Student: A lysine projects from a helix on the target, a DUF3459 domain-containing protein, right beside a patch of valines. How does the starting nanobody meet this site?

The target sequence is: HVEINAAEEFDDPGSVYSFYKKLIAMRHNNATIATGEWNLVAADSEQVYSFTRTSGDDTILVIVNLTDRTAQVPAEVAQLLEDGVGESQVLLSTYDAVHSVKSVARGELARWEGVMIQL

The starting nanobody is: QVQLQESGGGLVQAGGSLRLSCAASGTISSDYIDGWYRQAPGKQREWVAGITVRGFTFYADFVKGRFTISRDNAKNTVFLQMNSLKPEDTAVYYCNRESIRDDGSEGPWGKGTQVTVSS

A model of the two together, with the target as the first chain:
Amino acid sequence: HVEINAAEEFDDPGSVYSFYKKLIAMRHNNATIATGEWNLVAADSEQVYSFTRTSGDDTILVIVNLTDRTAQVPAEVAQLLEDGVGESQVLLSTYDAVHSVKSVARGELARWEGVMIQL
Amino acid sequence: QVQLQESGGGLVQAGGSLRLSCAASGTISSDYIDGWYRQAPGKQREWVAGITVRGFTFYADFVKGRFTISRDNAKNTVFLQMNSLKPEDTAVYYCNRESIRDDGSEGPWGKGTQVTVSS
Repeated sequence: HVEINAAEEFDDPGSVYSFYKKLIAMRHNNATIATGEWNLVAADSEQVYSFTRTSGDDTILVIVNLTDRTAQVPAEVAQLLEDGVGESQVLLSTYDAVHSVKSVARGELARWEGVMIQL
Repeated sequence: QVQLQESGGGLVQAGGSLRLSCAASGTISSDYIDGWYRQAPGKQREWVAGITVRGFTFYADFVKGRFTISRDNAKNTVFLQMNSLKPEDTAVYYCNRESIRDDGSEGPWGKGTQVTVSS
């Protein structure tokens, strides 16, 4: 497996695969990812796959644009971010963390963009 | 144009605390993110924390609850409260304000404020 620099990965559907691989690996270091209650969010979205994992007071939100075009952050996801009182930790992103924060603030995910946020 | 000036750095023992300030002057024409970044010798500048104009806060993974970004709108000042400091937090810290619509932060970086954490 070749370690891929961020710019080339962003233009490739393989970046979604890489994002999920990293997310799965993080289960070893994060109990909420490993054993937290899983809940699908915004199930009616055609472009964005979103879910939460919750354990006690810890909630981790995962948002992935599964398409090759810009996607709107679903309203249900946006509400979760606002309900989190604005103290979020970016745990994983397809791009860099600042890119992901801007995407979330803007309400739009770039092609293939995944973000994992602890609320 | 917005002018930003960092202060509050210093020398502190591991486990200690510092509060950085970022005084902003000028006006904003769009939605923005204020951010703290840091750069250690020989390393690339990395994002630490961000706060949107609406007050939502985001943090890099390595922060792990140790730092808190905040803003005093009356003073147009952004703060970074740093607790439980470690030697690896030693760096020059910079603040930056940028539009959520722009692709990156290309503006001139100031001098920053040096944070040195001794073991």

Tutor: Every structure and binding effect here comes from computer prediction, not measurement. Numbering runs sequentially along each chain, with no antibody scheme.

That lysine, target Lys102, forms a salt bridge with Glu98 in the nanobody's CDR3 loop. Nanobody Ile33, Trp47 and Phe58 cover the neighbouring helix surface around target Val101, while the CDR2 backbone pairs with a target strand at Ser88 and Val90. Each trial makes substitutions in the parent sequence, meaning the best nanobody so far.

Student: The first trial changes Arg54 to Trp and Tyr59 to Asn, both in CDR2. Arg54 forms a salt bridge with target Glu82, and Tyr59 makes backbone hydrogen bonds with target Ser88 and Val90. What happens?

Tutor: Predicted binding is greatly reduced. No reliable pose emerges, so there are no new contacts to interpret, and neither substitution can be singled out.

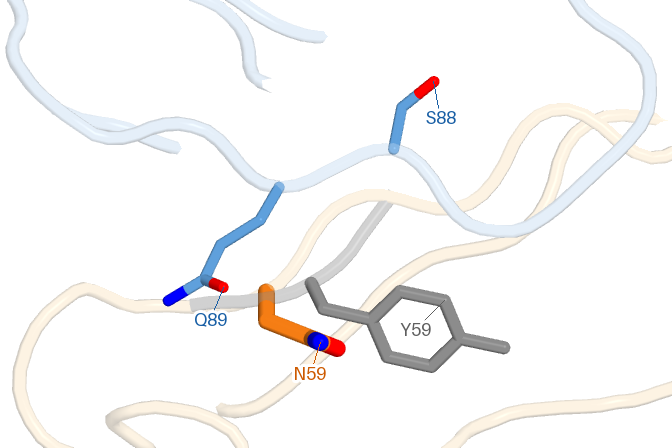
Tyr59 to Asn near target Ser88 and Gln89, with the old side chain gray, the new one orange and target residues blue. Throughout, dashed lines are the polar contacts of just the one model drawn; a bond that most other predictions lack is treated as absent in the text.

Student: What about Phe56 to Leu with Thr57 to Ile? In CDR2, Phe56 rests against target Glu82, and Thr57 hydrogen-bonds to the backbone of target Gly86 and Ser88.

Tutor: Predicted binding is improved, and this becomes the parent sequence. Leu56 only grazes target Leu81, and Ile57 keeps just the Ser88 bond. Elsewhere, nanobody Tyr37 reaches target Val98, while nanobody Phe58 and Asp61 engage target Val90. The benefit may come from these neighbours settling more closely.

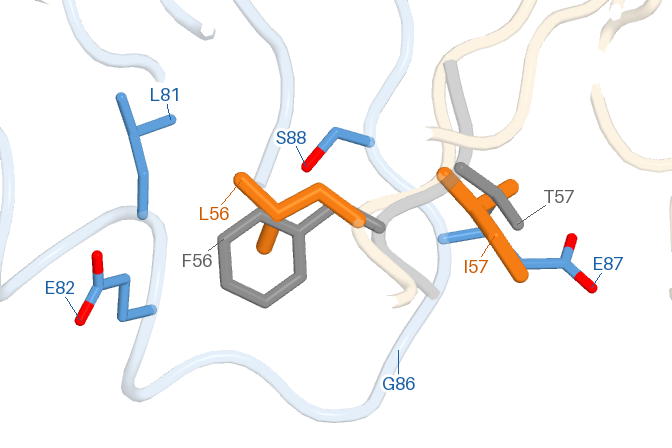
Thr57 to Ile and Phe56 to Leu, with target Leu81, Glu82, Gly86, Glu87 and Ser88.

Student: Next come Tyr59 to Asn and Ile100 to Phe. Tyr59 now also lies against target Glu87. Ile100, in CDR3, contacts target Ala105 and Arg106, with a backbone hydrogen bond to the latter.

Tutor: The pair greatly reduces predicted binding. The nanobody cannot be placed with confidence, so contacts offer no explanation. Asn59 is a suspect, having appeared in both such cases, but it is not tested alone.

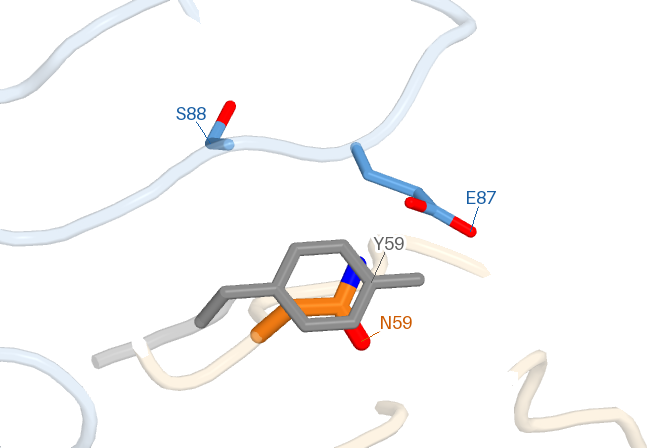
Tyr59 to Asn beside target Glu87 and Ser88.

Student: And Arg54 to Ile with Asp102 to Gln? Arg54 pairs with target Glu82, and the nanobody's Asp102 has a backbone hydrogen bond to target Lys102.

Tutor: Predicted binding is sharply reduced. Gln102 preserves the backbone bond, but Ile54 finds no lasting partner. Losing the salt bridge plausibly hurts in this pose, though removing a negative charge near target Lys102 could also contribute.

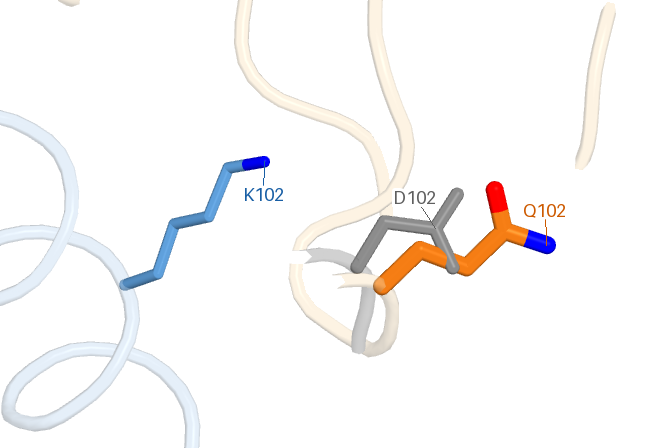
Asp102 to Gln beside target Lys102.

Student: How about Tyr59 to Ala with Ser99 to Gly? Tyr59 lies along the target strand, while Ser99 in CDR3 only brushes target Lys102.

Tutor: This trial reduces predicted binding. Gly99 remains marginal, Ala59 makes only faint contact with the strand, and nanobody Asp61 loses its backbone bonds to target Gln89 and Val90. Alanine can form the same backbone bonds as tyrosine, so the ring may be helping to hold that backbone in position. Glycine may also loosen CDR3.

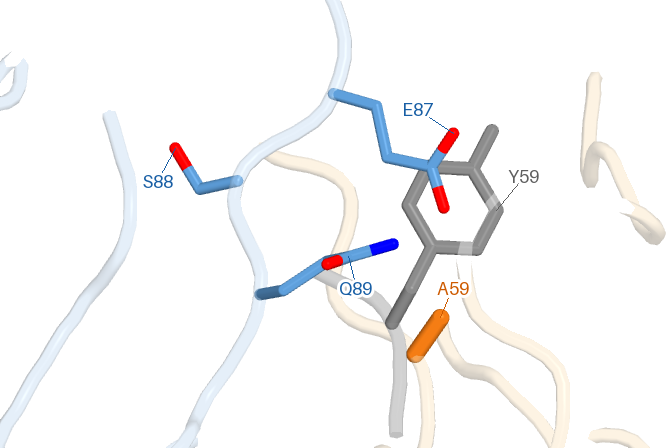
Tyr59 to Ala with target Glu87, Ser88 and Gln89.

Student: Another trial combines Leu56 to Phe with Ile100 to Asp. Leu56 skims target Leu81, and Ile100 sits against target Ala105 and Arg106.

Tutor: Predicted binding is greatly reduced, with no dependable pose to inspect. Since the starting design accommodates Phe56, the likelier cause is the charged aspartate replacing a hydrophobic side chain.

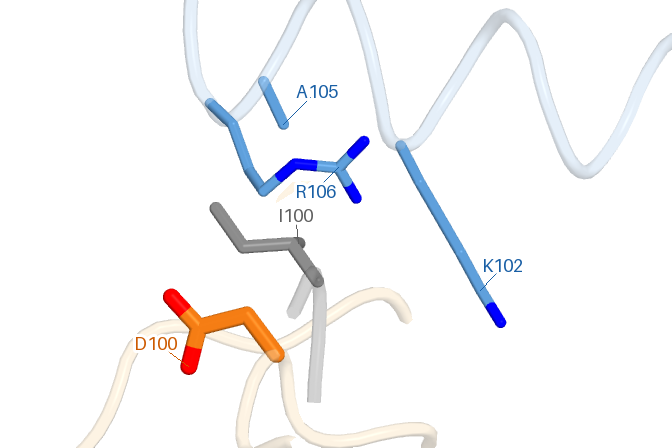
Ile100 to Asp near target Lys102, Ala105 and Arg106.

Student: What if Ile100 to Asp comes with Gly104 to Glu? Ile100 has those same contacts, and Gly104 in CDR3 makes a backbone hydrogen bond to target Lys102.

Tutor: Again, predicted binding is strongly reduced. Asp100 still touches target Arg106 but loses Ala105 and the backbone bond, and Glu104 has no stable contact. Acids might seem attractive near a lysine and an arginine, yet neither forms a salt bridge. Nonpolar fit and loop shape probably matter more here than added charge.

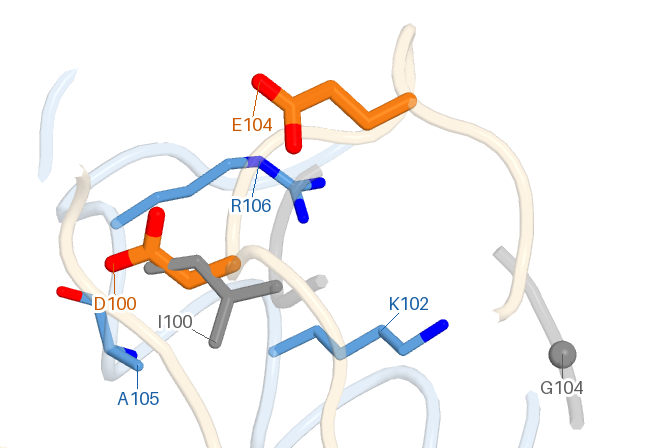
Ile100 to Asp and Gly104 to Glu, with target Lys102, Ala105 and Arg106.

Student: What does Tyr59 to Trp do alone? The tyrosine contacts target Glu87 and pairs with the backbone of Ser88 and Val90.

Tutor: It greatly reduces predicted binding. The pose shifts, and Trp59 leans on target Gln89 without the strand bonds. Nanobody Tyr37 loses target Val98, and nanobody Trp47 loses target Val90 and Val101. The larger ring apparently does not fit the arrangement that tyrosine supports.

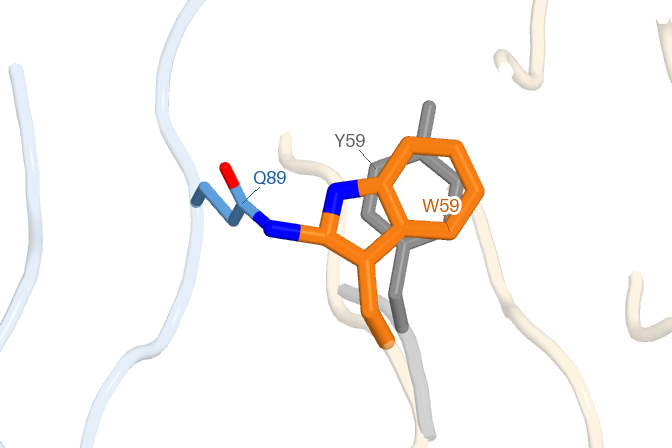
Tyr59 to Trp beside target Gln89, with the old binder laid onto the new pose.

Student: Then Arg54 to Phe with Ile57 to Leu? Arg54 bridges to target Glu82, and Ile57 shares a backbone bond with target Ser88.

Tutor: Predicted binding is reduced by a wide margin. Leu57 keeps that bond and adds contact with target Gly86 and Glu87, but Phe54 merely grazes target Ala105. Nanobody Asp61 also loses its bond to target Val90. The missing salt bridge is again a plausible cause, though it is not isolated.

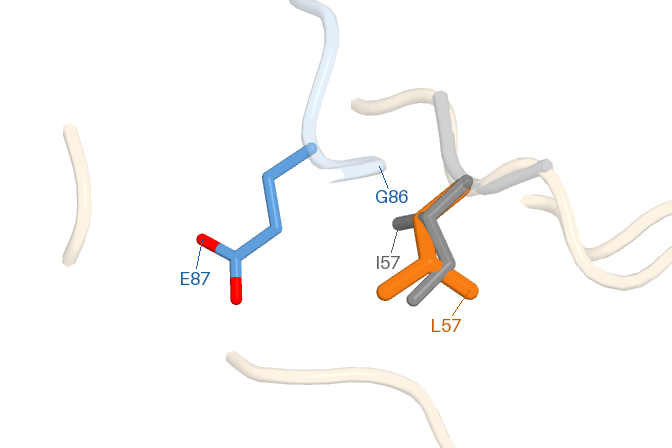
Ile57 to Leu beside target Gly86 and Glu87.

Student: What about Phe58 to Ala alone? This CDR2 ring lies against target Ser88, Val90 and Val101.

Tutor: Predicted binding is improved, and Ala58 joins the parent sequence. The pose shifts, placing Ala58 against target Val90, Ala97 and Val101. CDR2 slides along the strand: nanobody Gly55 now bonds to target Ser88, Ile57 takes over the pairing with target Val90, and Leu56 moves onto both target residues. Removing the ring seems to allow a snugger fit, outweighing the contacts lost by framework residues Tyr37 and Trp47.

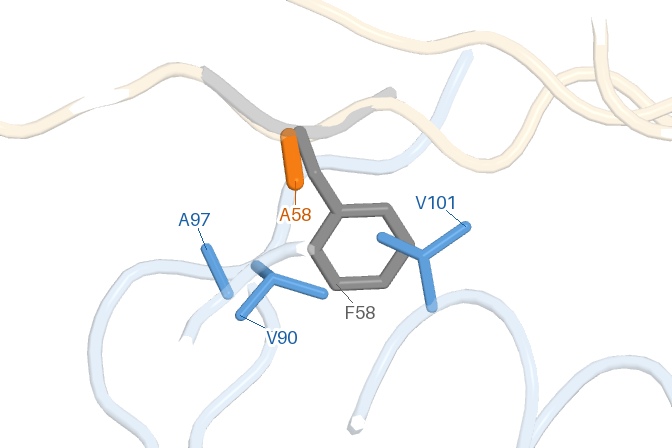
Phe58 to Ala with target Val90, Ala97 and Val101, the old binder laid onto the new pose.

Student: Next are Ile33 to Phe and Leu56 to Asn. Ile33, in CDR1, touches target Val101 and Lys102. Leu56 now nestles among target Ser88, Val90, Val101, Val104 and Ile117.

Tutor: Predicted binding is essentially unchanged, so the parent sequence stays. Asn56 trades the hydrophobic contacts for a hydrogen bond to target Ser88, while Phe33 extends its reach to target Val98. Gains and losses may cancel.

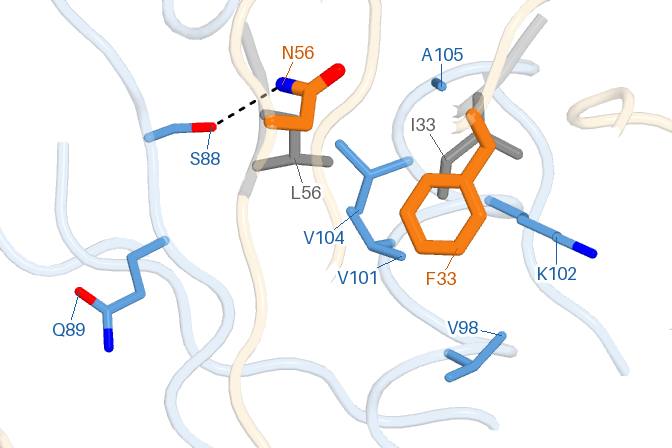
Leu56 to Asn and Ile33 to Phe, with target residues including Ser88, Val98, Val101 and Lys102.

Student: And Thr52 to Gln with Leu56 to Ile? Thr52 in CDR2 lightly touches target Val101 and Ala105, and Leu56 occupies that hydrophobic patch.

Tutor: Here predicted binding is greatly reduced. Gln52 meets target Ala105, while Ile56 contacts target Val101, Val104 and Ala105 but leaves the strands. The salt bridge from nanobody Arg54 also disappears. Isoleucine's branch near the backbone may fit poorly, or the longer glutamine may displace the loop.

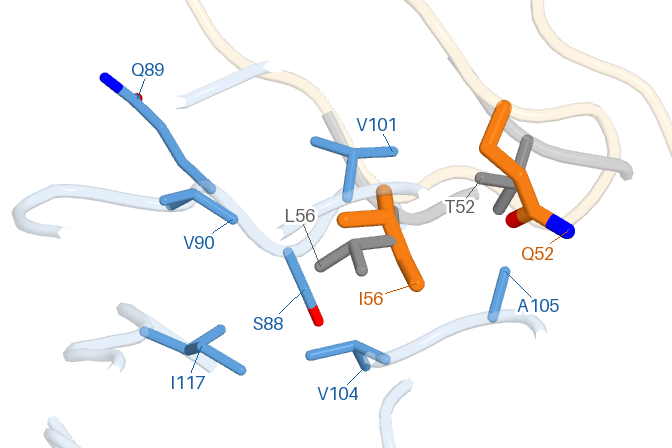
Leu56 to Ile and Thr52 to Gln, with target residues including Val90, Val101, Val104 and Ala105.

Student: What follows from Ile33 to Leu with Ile57 to Thr? Ile33 contacts target Val101 and Lys102. Ile57 lies against target Glu87 and Gln89, with backbone bonds to Ser88 and Val90.

Tutor: Together they improve predicted binding, and both enter the parent sequence. Leu33 keeps the same partners. Thr57 retains the strand pairing and adds a hydrogen bond to the backbone of target Ser88, which its hydroxyl makes possible. Nanobody Ser99, Ile100 and Asp102 gain contacts with target Lys102. Either substitution could be responsible. The Arg54 salt bridge is lost, so it appears dispensable in this arrangement.

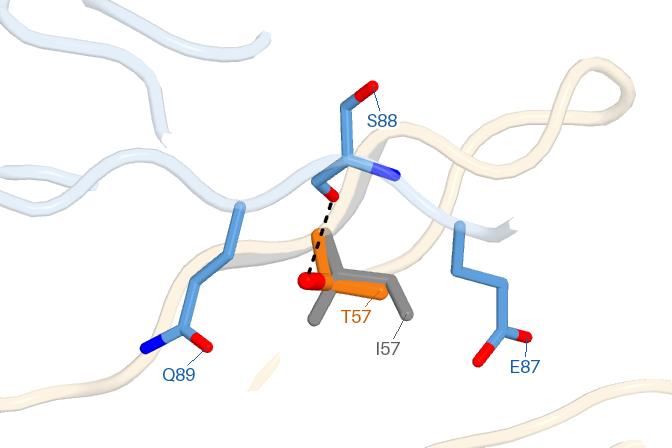
Ile57 to Thr with target Glu87, Ser88 and Gln89.

Student: How about Thr57 to Ala with Arg101 to Pro? Thr57 has those strand bonds and touches target Glu87, while Arg101 in CDR3 rests against target Arg106.

Tutor: Predicted binding is reduced, even though the Arg54 salt bridge returns. Ala57 keeps only the backbone pairing, and Pro101 has no consistent contact. Nanobody Ser99 and Ile100 lose their backbone bonds to the target. Both the missing hydroxyl and proline's constraint on the loop could contribute.

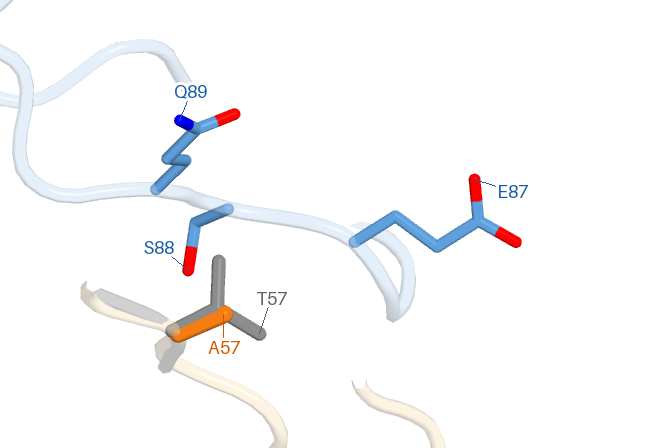
Thr57 to Ala with target Glu87, Ser88 and Gln89.

Student: Consider Ile100 to Ala with Gly104 to Leu. Ile100 spans target Lys102, Ala105 and Arg106, whereas Gly104 just brushes that lysine.

Tutor: The result is greatly reduced predicted binding. Ala100 keeps target Ala105 and the backbone bond to Arg106, and Leu104 finds no steady partner. Nanobody Glu98 and Ser99 also lose contacts with target Lys102. Alanine is probably too short to span this surface, though replacing glycine may distort the loop too.

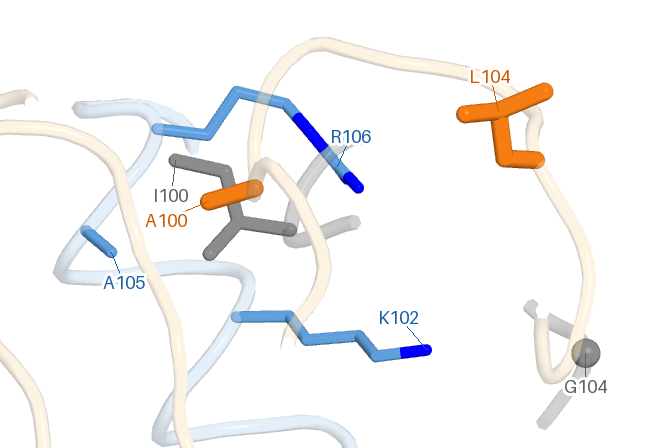
Ile100 to Ala and Gly104 to Leu, with target Lys102, Ala105 and Arg106.

Student: What about Tyr59 to Arg with Asp102 to Thr? Tyr59 now leans on target Gln89, and Asp102 has its backbone bond to target Lys102.

Tutor: They leave predicted binding about unchanged, and neither is kept. Arg59 hydrogen-bonds to target Gln89, Thr102 preserves the backbone bond, and the Arg54 salt bridge reappears. Position 59 may be more tolerant now that it no longer carries the strand pairing.

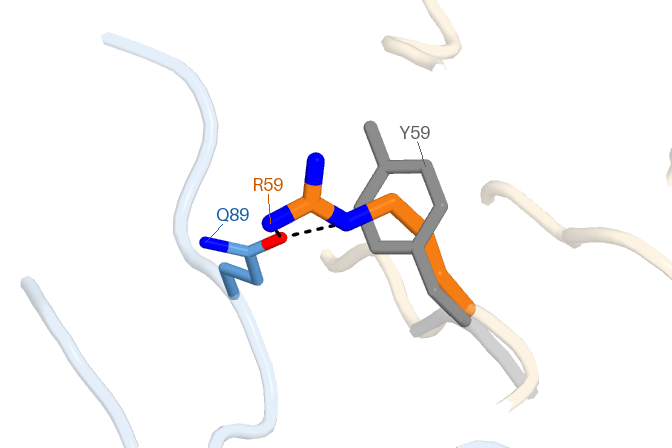
Tyr59 to Arg beside target Gln89.

Student: And Thr52 to Arg with Ile100 to Ser? Thr52 sits at the fringe of target Val101 and Ala105, while Ile100 covers target Lys102, Ala105 and Arg106.

Tutor: Predicted binding is steeply reduced. Both new residues contact only target Ala105. Nanobody Glu98 and Ser99 lose contacts with target Lys102, and nanobody Arg101 leaves target Arg106. This fits Ile100 anchoring CDR3, although crowding by Arg52 is also possible.

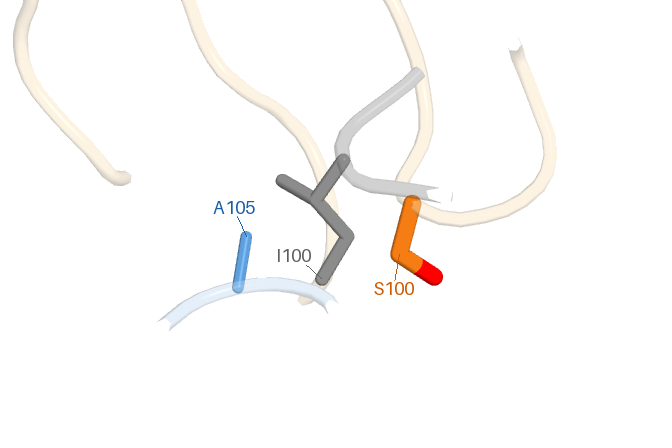
Ile100 to Ser beside target Ala105, with the old binder laid onto the new pose.

Student: Which design comes out best overall?

Tutor: It carries Ile33 to Leu, Phe56 to Leu and Phe58 to Ala, with position 57 back at threonine. Its predicted binding is greatly improved over the start, and its interface is modelled with confidence.

Its sequence is: QVQLQESGGGLVQAGGSLRLSCAASGTISSDYLDGWYRQAPGKQREWVAGITVRGLTAYADFVKGRFTISRDNAKNTVFLQMNSLKPEDTAVYYCNRESIRDDGSEGPWGKGTQVTVSS

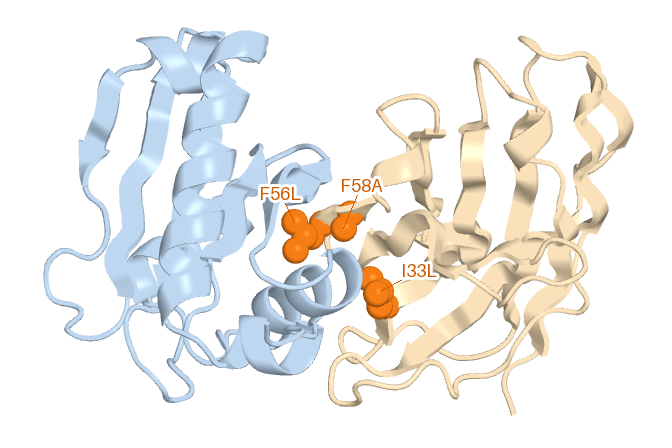
The whole final complex, with the target pale blue, the binder pale orange and side chains that differ from the start as orange spheres.

Student: So what does this target want from a binder?

Tutor: The predictions favor a CDR2 backbone paired with target Ser88 and Val90, with threonine at nanobody position 57 adding a hydrogen bond. They favor a small residue at 58, the only improvement isolated by a single substitution, alongside nanobody Leu56, Leu33 and Trp47 covering the target's valines. In CDR3, they favor hydrophobic Ile100 across target Ala105 and Arg106, with nanobody Glu98 and nearby backbone bonds holding target Lys102.

They disfavor tryptophan at nanobody position 59 while that position pairs with the strand. With less certainty, because the substitutions come in pairs, they also argue against small, polar or aromatic replacements at 100, long side chains at 52, hydrophobic ones at 54, proline at 101 and replacing Gly104.